The nanobody in this study covers a largely nonpolar surface on a DUF3303 domain-containing protein from Candidatus Scatomorpha, made up of helices, neighbouring strands and a loop.

Target sequence: MYRVYFIYPKDSKRFDENGLRPWVDWVLARLGSDCLGGGCGHADFVDTQPVFGTNFRALAYFDFSDRLFAFDTFNKNDFVAILDKMLDFTDKPPIIQGVFVD

Starting nanobody: EVQLQASGGGLVQAGGSLRLSCAASGSISIIIQMAWYRQSPGKERELVAKSIVGRPSYADSVKGRFTISNDAAKNTVDLQMNSLKPEDTAVYYCNADYLNISESTFGTQNVWGQGTQVTVSS

Computed backbone of the complex, before any changes:
């Protein structure tokens, strides 16, 4: 299984926390059955030793059968439009990273 | 790998104009963001303007005077700087976030260009 993370940086000036889930749901509907699933979450900021805060504020993920299929699926569904739509809730682009999931 | 080349700096009188250009070269899948930063002596580098997937935004100090624009055919992002002030004097750097997608990789990468000096005399 191949997972594509969208990792939203901590230092954005504007991040509408209520916008992330609707955007994920919109992307899932757009990708359809080619996507195995996805989700999102907000970072748990803990600033007390020995636990330190995180360097991101939120993440989303989308799962695919393999890396090539993830690439093809996003490409077929206008990846630029997907990135443009997320600007409705954030002013800073995410770090995007593919991961092999055991 | 992507490389950025910034150009167009120079010396100009207050009230004048300059156009900076940042050319991207190498294997590029998708440019997520192109941005201009500047750094004055003794100060931290600051964001001046950015274009995220074609949507421009500006620092308050340059709104209405500076315009960022993209030329996808040339893989360039330009910064038109009008009504220049002595406080705009700085080294200007371009920066890009791009998505590297291939059969072997899927991830965001960040790259800096070398700086170009802008000097505004009073």
């Amino acid at each position: 299984m191949y997972r594509v993370y969208f990792i939203y940086p901590k230092d954005s000036k504007r991040f509408d926390e209520n916008g992330l889930r609707p955007w994920v749901d919109w992307v899932l509907a757009r990708l359809g059955s080619d996507c195995l699933g996805g989700g999102c979450g907000h970072a748990d900021f803990v600033d007390t030793q020995p636990v330190f805060g995180t360097n991101f504020r939120a993440l989303a993920y989308f799962d695919f059968s393999d890396r090539l299929f993830a690439f093809d699926t996003f490409n077929k569904n206008d990846f630029v439009a997907i990135l443009d739509k997320m600007l409705d809730f954030t002013d800073k682009p995410p770090i995007i990273q593919g991961v092999f999931v055991d | 790998e992507v490389q950025l080349q910034a150009s167009g700096g120079g010396l100009v009188q207050a009230g004048g104009s300059l156009r900076l250009s940042c050319a991207a070269s190498g294997s590029i899948s998708i440019i997520i963001q192109m941005a201009w930063y500047r750094q004055s002596p003794g100060k931290e580098r600051e964001l001046v303007a950015k274009s995220i997937v074609g949507r421009p935004s500006y620092a308050d100090s340059v709104k209405g005077r500076f315009t960022i624009s993209n030329d996808a055919a040339k893989n360039t992002v330009d910064l038109q700087m009008n009504s220049l002030k002595p406080e705009d004097t700085a080294v200007y750097y371009c920066n890009a976030d791009y998505l590297n997608i291939s059969e072997s990789t899927f991830g965001t990468q960040n790259v800096w260009g070398q700086g170009t000096q802008v000097t505004v005399s009073s």

Numbering runs sequentially along each chain and follows no antibody scheme. Every structure here is computed, and every gain, loss or tie is an estimate rather than a measurement.

At the outset, the binder's CDR1 and CDR2 lie against the target's helix around Leu83 and its loop around Pro93. CDR3 covers aromatic residues such as target Phe71 and hydrogen-bonds to the strand carrying target Ile96. Each candidate mutates the best design so far and is compared with it.

## Candidate 1: Ile52Leu

Ile52, in CDR2, rests on target Leu87 and Pro93. With leucine, predicted binding is stronger, and the mutation is kept. Leu52 also reaches target Asp91 and Lys92, while binder Asp97 meets Pro93. Branching farther from the backbone probably suits the loop's contour, outweighing losses elsewhere that include a salt bridge from binder Arg55 to target Asp88.

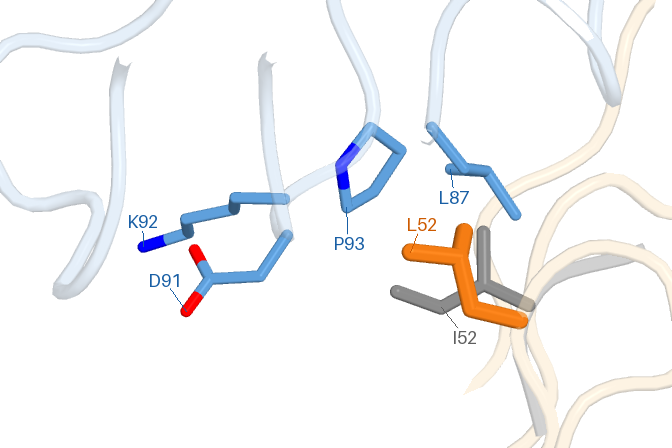
Ile52Leu beside target Leu87, Asp91, Lys92 and Pro93, with the old side chain gray, the new one orange and target residues blue. Dashes in these pictures mark polar contacts in a single prediction; the description keeps to bonds found in a majority of the models.

## Candidate 2: Phe106Leu

Phe106, in CDR3, sits among target Tyr2, Val4, Ala70, Phe71, Phe74, Phe79 and Ile96, and pairs its backbone with Gly98. Predicted affinity decreases on changing to leucine. The backbone pairing survives and a hydrogen bond to target Gln97 appears, but only Phe71 remains as a packing partner. Leucine seems too small for this hydrophobic pocket.

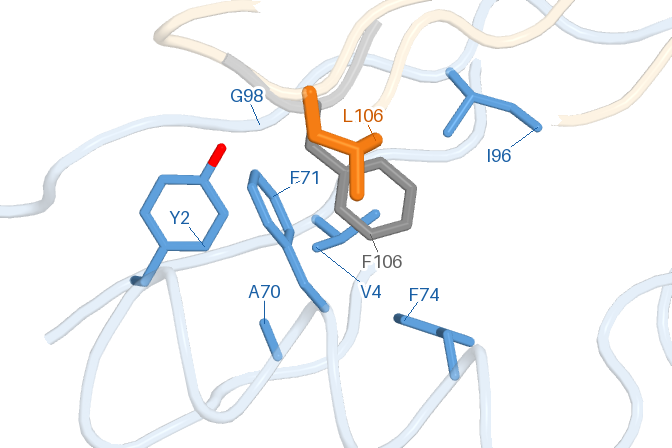
Phe106Leu among target Tyr2, Val4, Phe71, Phe74 and Ile96.

## Candidate 3: Leu52Phe

Leu52 contacts target Leu87 and the loop from Asp91 to Pro93. The phenylalanine version is a poorer predicted binder. Its ring touches the same residues, but binder Val53 loses target Leu87 and binder Asp97 loses Pro93, suggesting that the bulk displaces its neighbours.

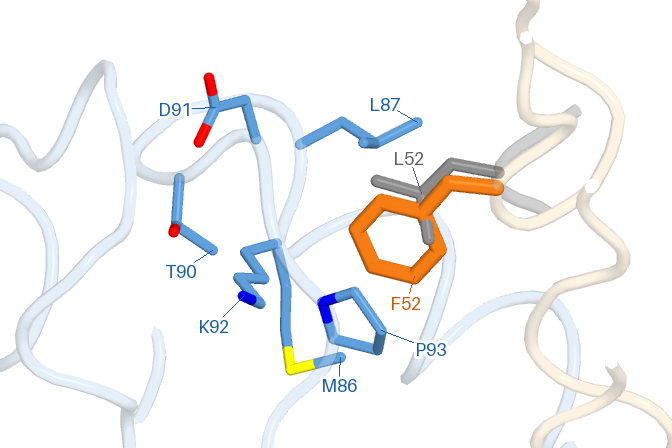
Leu52Phe with target Leu87, Asp91, Lys92 and Pro93.

## Candidate 4: Thr108Ser

Thr108, in CDR3, lies against target Ile96 and hydrogen-bonds to its backbone. The modelled interaction gets stronger with serine, which is carried forward. All these contacts persist, and binder Ile32 regains a contact with target Pro93. Shedding a methyl group while keeping the hydroxyl may ease the fit against the strand.

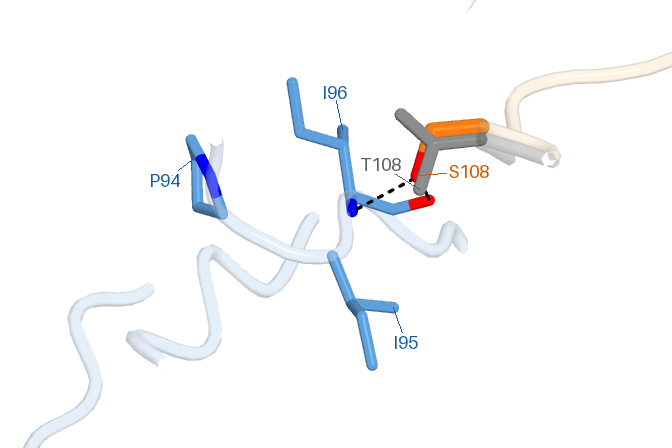
Thr108Ser next to target Pro94, Ile95 and Ile96.

## Candidate 5: Glu103Thr

Glu103, in CDR3, leans on target Leu68, and its backbone hydrogen-bonds to target Arg67. The predicted effect of threonine is strongly negative. No reliable bound arrangement emerges, so the cause is uncertain, though a shorter side chain might fail to cover Leu68.

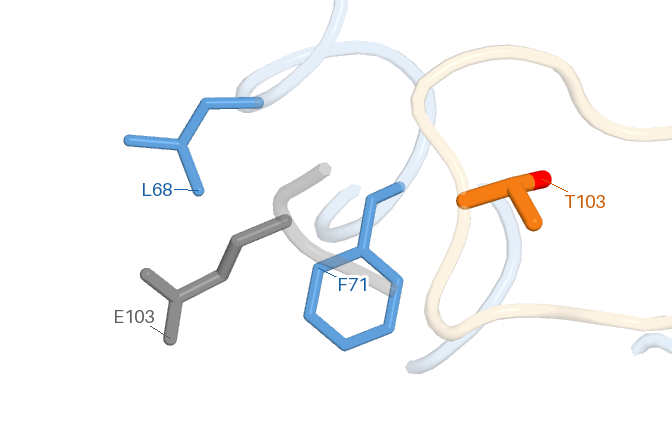
Glu103Thr laid onto the earlier design's pose, near target Leu68 and Phe71.

## Candidate 6: Gln33Thr/Glu103Ser

Gln33, in CDR1, touches target Pro93, while Glu103 meets target Arg67 and Leu68. Predicted binding is much weaker, and the nanobody cannot be placed with confidence. Shortening Glu103 could be enough, as in candidate 5, but the two mutations cannot be separated.

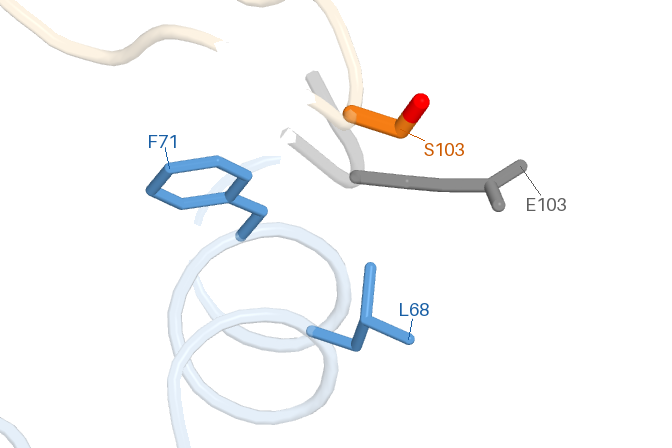
Glu103Ser with target Leu68 and Phe71.

## Candidate 7: Ser102Asn

Ser102, in CDR3, only grazes target Phe71. Asparagine leaves predicted affinity essentially unchanged and is not adopted. It brushes target Arg67 and Phe71, apparently too lightly to matter.

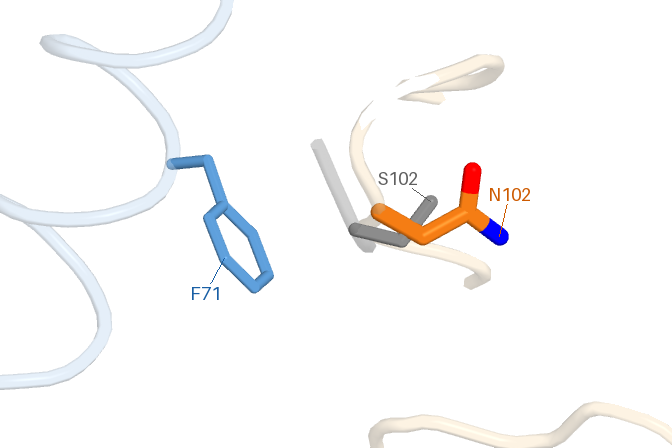
Ser102Asn near target Phe71.

## Candidate 8: Ser108Tyr

Ser108 hydrogen-bonds to the backbone of target Ile96 and fits against that residue. With tyrosine the modelled interaction gets far weaker, and no dependable complex results. A large ring probably has no room where the two backbones meet.

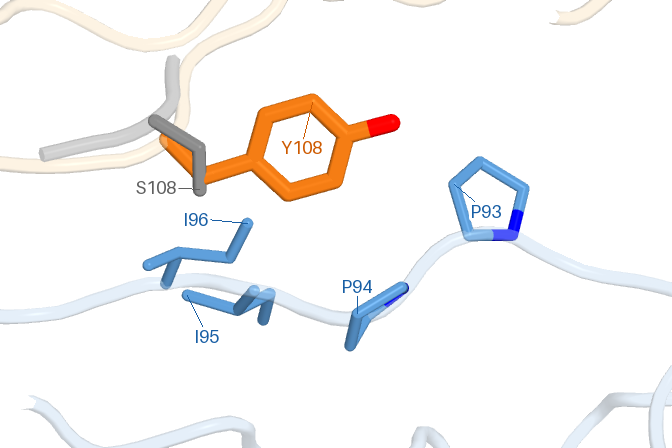
Ser108Tyr beside target Pro93, Pro94, Ile95 and Ile96.

## Candidate 9: Leu52Ile/Asp97His

Leu52 spans target Leu87 and the loop through Pro93, which Asp97 in CDR3 also touches. Together the mutations have a negative predicted effect. His97 keeps Pro93 and adds a hydrogen bond to the backbone of target Pro94, but Ile52 holds only Leu87. The lost loop packing fits candidate 1, although histidine's own effect is unknown.

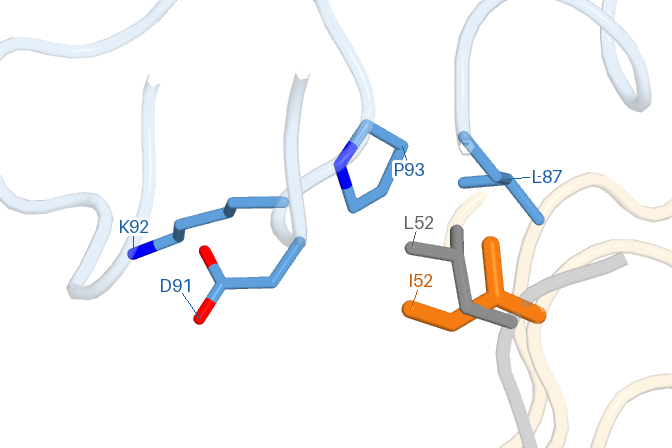
Leu52Ile with target Leu87, Asp91, Lys92 and Pro93.

## Candidate 10: Ile101Met/Ser102Asn

Ile101, in CDR3, lies on target Phe71 and Phe79, while Ser102 skims Phe71. Predicted affinity increases, and both mutations join the best design so far. Met101 additionally reaches target Phe74 and Asn75, whereas Asn102 stays peripheral. Since Ser102Asn alone was neutral, the gain probably comes from methionine's long, flexible chain settling among the aromatic rings.

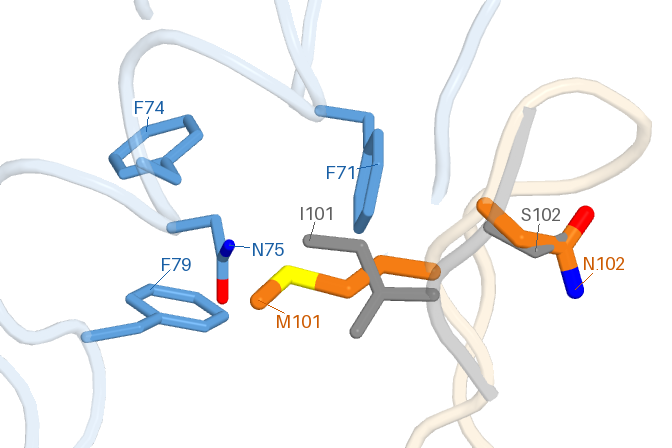
Ile101Met/Ser102Asn against target Phe71, Phe74, Asn75 and Phe79.

## Candidate 11: Ser104Leu

Ser104, in CDR3, hydrogen-bonds through its backbone to target Arg67. Leucine makes a much poorer predicted binder, with no trustworthy placement on the target. A backbone bond does not explain this, but a bulky nonpolar group may crowd the site or reshape CDR3.

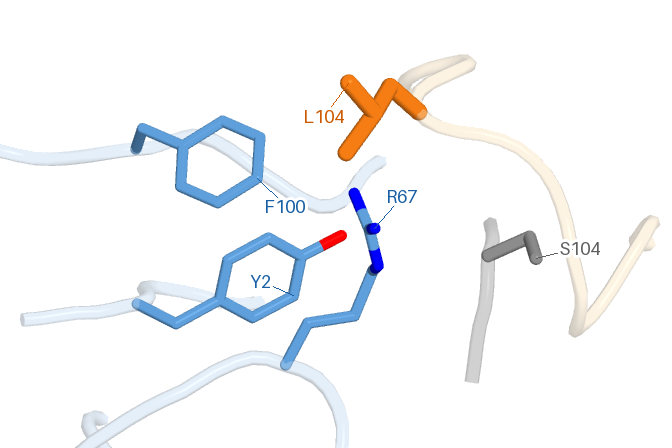
Ser104Leu laid onto the earlier design's pose, near target Tyr2, Arg67 and Phe100.

## Candidate 12: Phe106Tyr

Phe106 fills the pocket lined by target Tyr2, Val4, Phe71, Phe74, Phe79 and Ile96. Adding a hydroxyl makes predicted binding far weaker. Tyr106 touches only target Phe71, Gln97 and Gly98, the backbone pairing with Gly98 disappears, and binder Met101 loses Asn75 and Phe79. The pocket probably cannot accommodate the polar tip, forcing the ring out.

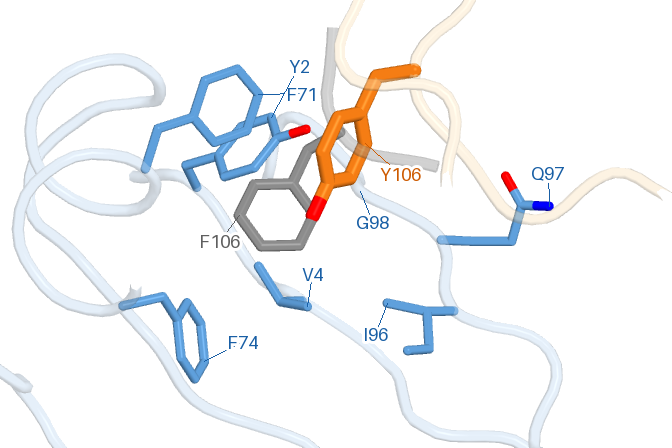
Phe106Tyr with target Tyr2, Val4, Phe71, Phe74, Ile96, Gln97 and Gly98.

## Candidate 13: Asn102Asp/Ser104Thr

Asn102 brushes target Arg67 and Phe71, and the backbone of Ser104 bonds to Arg67. The predicted effect is neutral, so neither mutation is kept. Asp102 forms no salt bridge with Arg67, and Thr104 merely grazes it, suggesting that the lost hydrogen bond is dispensable.

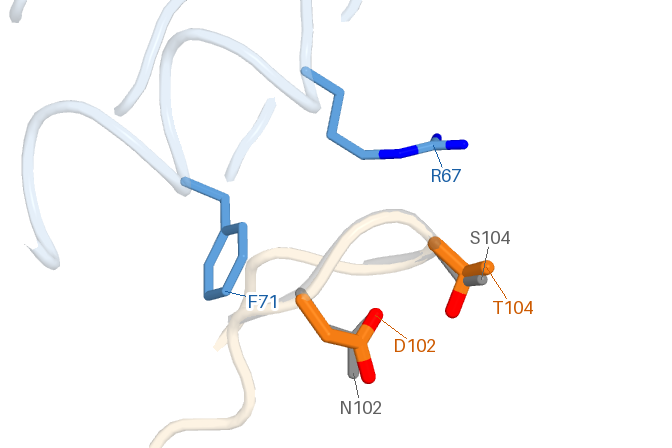
Asn102Asp/Ser104Thr near target Arg67 and Phe71.

## Candidate 14: Asp97Leu/Thr105Ser

In CDR3, Asp97 rests on target Pro93 and Thr105 makes glancing contact with target Arg67. The modelled interaction gets weaker. Both replacements keep those contacts, while binder Ile32 loses Pro93. That small shift does not clearly explain the result or implicate either mutation.

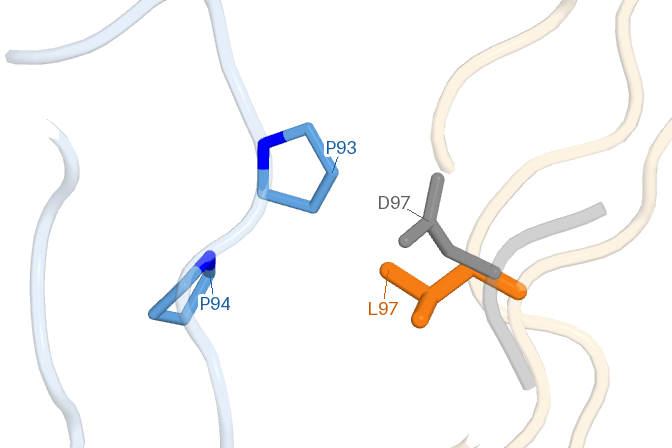
Asp97Leu beside target Pro93 and Pro94.

## Candidate 15: Asn102Ser

Asn102 sits at the rim, close to target Arg67 and Phe71. Restoring serine leaves predicted binding about the same, and asparagine stays. The faint contacts are unchanged, supporting Met101 as the source of the gain in candidate 10.

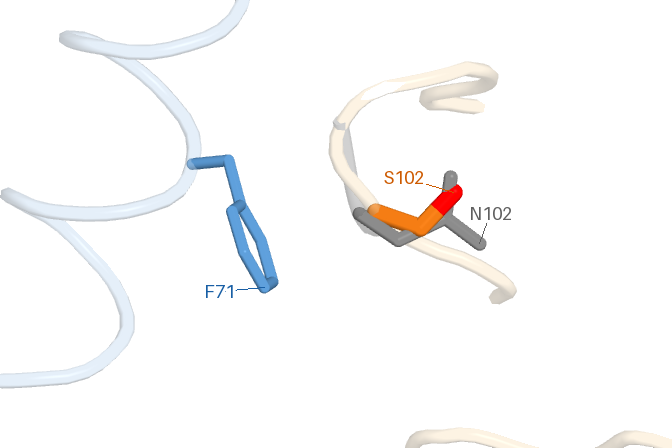
Asn102Ser near target Phe71.

## Candidate 16: Leu52Ile/Ser108Asn

Leu52 covers target Leu87 and Asp91 to Pro93, while Ser108 pairs with target Ile96. Predicted affinity decreases sharply. Ile52 gives up Asp91 and Lys92. Asn108 packs against target Ile95 and still bonds to Ile96, but the backbone pairing is gone. Binder Gln33 and Asp97 also lose Pro93. Both mutations may contribute, and the return of the salt bridge from binder Arg55 to target Asp88 does not compensate.

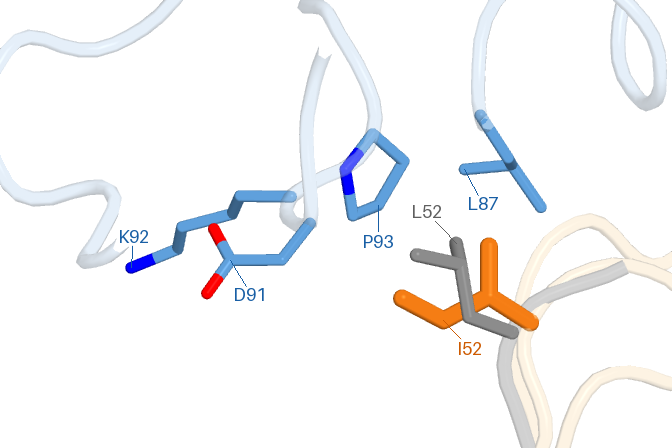
Leu52Ile against target Leu87, Asp91, Lys92 and Pro93.

## Candidate 17: Leu99Phe

Leu99, in CDR3, contacts target Phe79 and Ile96. Phenylalanine here gives a poorer predicted binder. It keeps both partners, but binder Phe106 loses Ile96 and its backbone bond to target Gly98. The added ring appears to push Phe106 out of position.

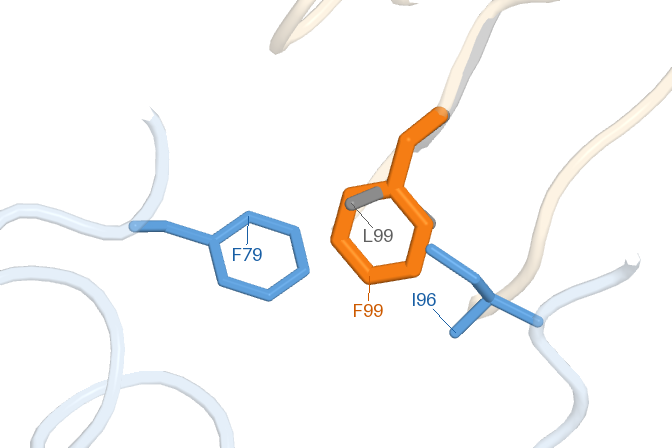
Leu99Phe with target Phe79 and Ile96.

## Candidate 18: Ile30Val/Ser108Asn

Ile30, in CDR1, packs against target Phe79 and Val80, and Ser108 bonds to target Ile96. Predicted binding is much weaker. Val30 only skims target Phe79 and Leu83. Asn108 retains the backbone pairing and adds a bond to target Pro94, yet binder Asp97, Met101 and Ser104 lose contacts. Asparagine, shared with candidate 16, may be too large here, though it is never tested alone.

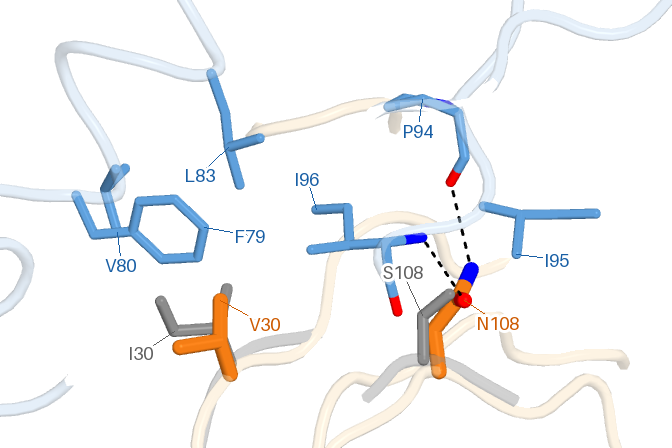
Ile30Val/Ser108Asn with target Phe79, Val80, Leu83, Pro94, Ile95 and Ile96.

## What the target wants from a binder

The best design overall is candidate 10, carrying Ile52Leu/Ile101Met/Ser102Asn/Thr108Ser. Its predicted binding is much stronger than that of the starting nanobody, and its interface is modelled with confidence.

Final nanobody: EVQLQASGGGLVQAGGSLRLSCAASGSISIIIQMAWYRQSPGKERELVAKSLVGRPSYADSVKGRFTISNDAAKNTVDLQMNSLKPEDTAVYYCNADYLNMNESTFGSQNVWGQGTQVTVSS

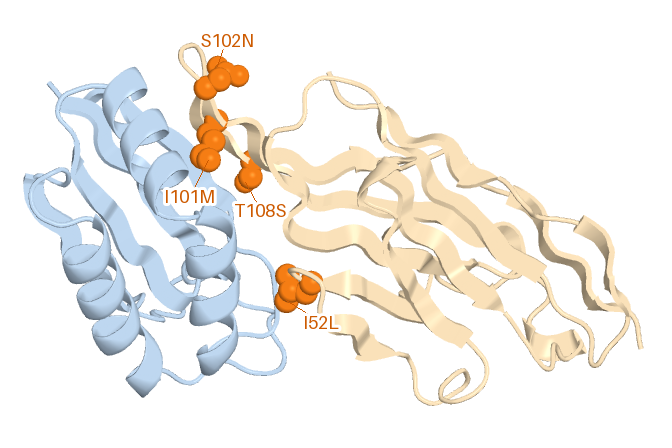
The final complex, with the target pale blue, the binder pale orange and side chains that differ from the start as orange spheres.

The predictions favor closely fitted nonpolar side chains, supported by backbone pairing with target Ile96 and Gly98. Binder position 106 prefers phenylalanine in the hydrophobic pocket, with methionine at 101 along the aromatic helix face and leucine at 99 beside them. Leucine at 52 best follows the target's loop around Pro93, and a small serine at 108 suits the strand edge.

They also favor keeping Glu103 and, less certainly, Ile30. Small polar residues appear interchangeable at 102 and tolerated at 104. The changes to avoid are aromatic rings at 52, 99 or 108, leucine at 104, and either a smaller side chain or an added hydroxyl at 106. In these models, an extra hydrogen bond does not make up for disturbed packing.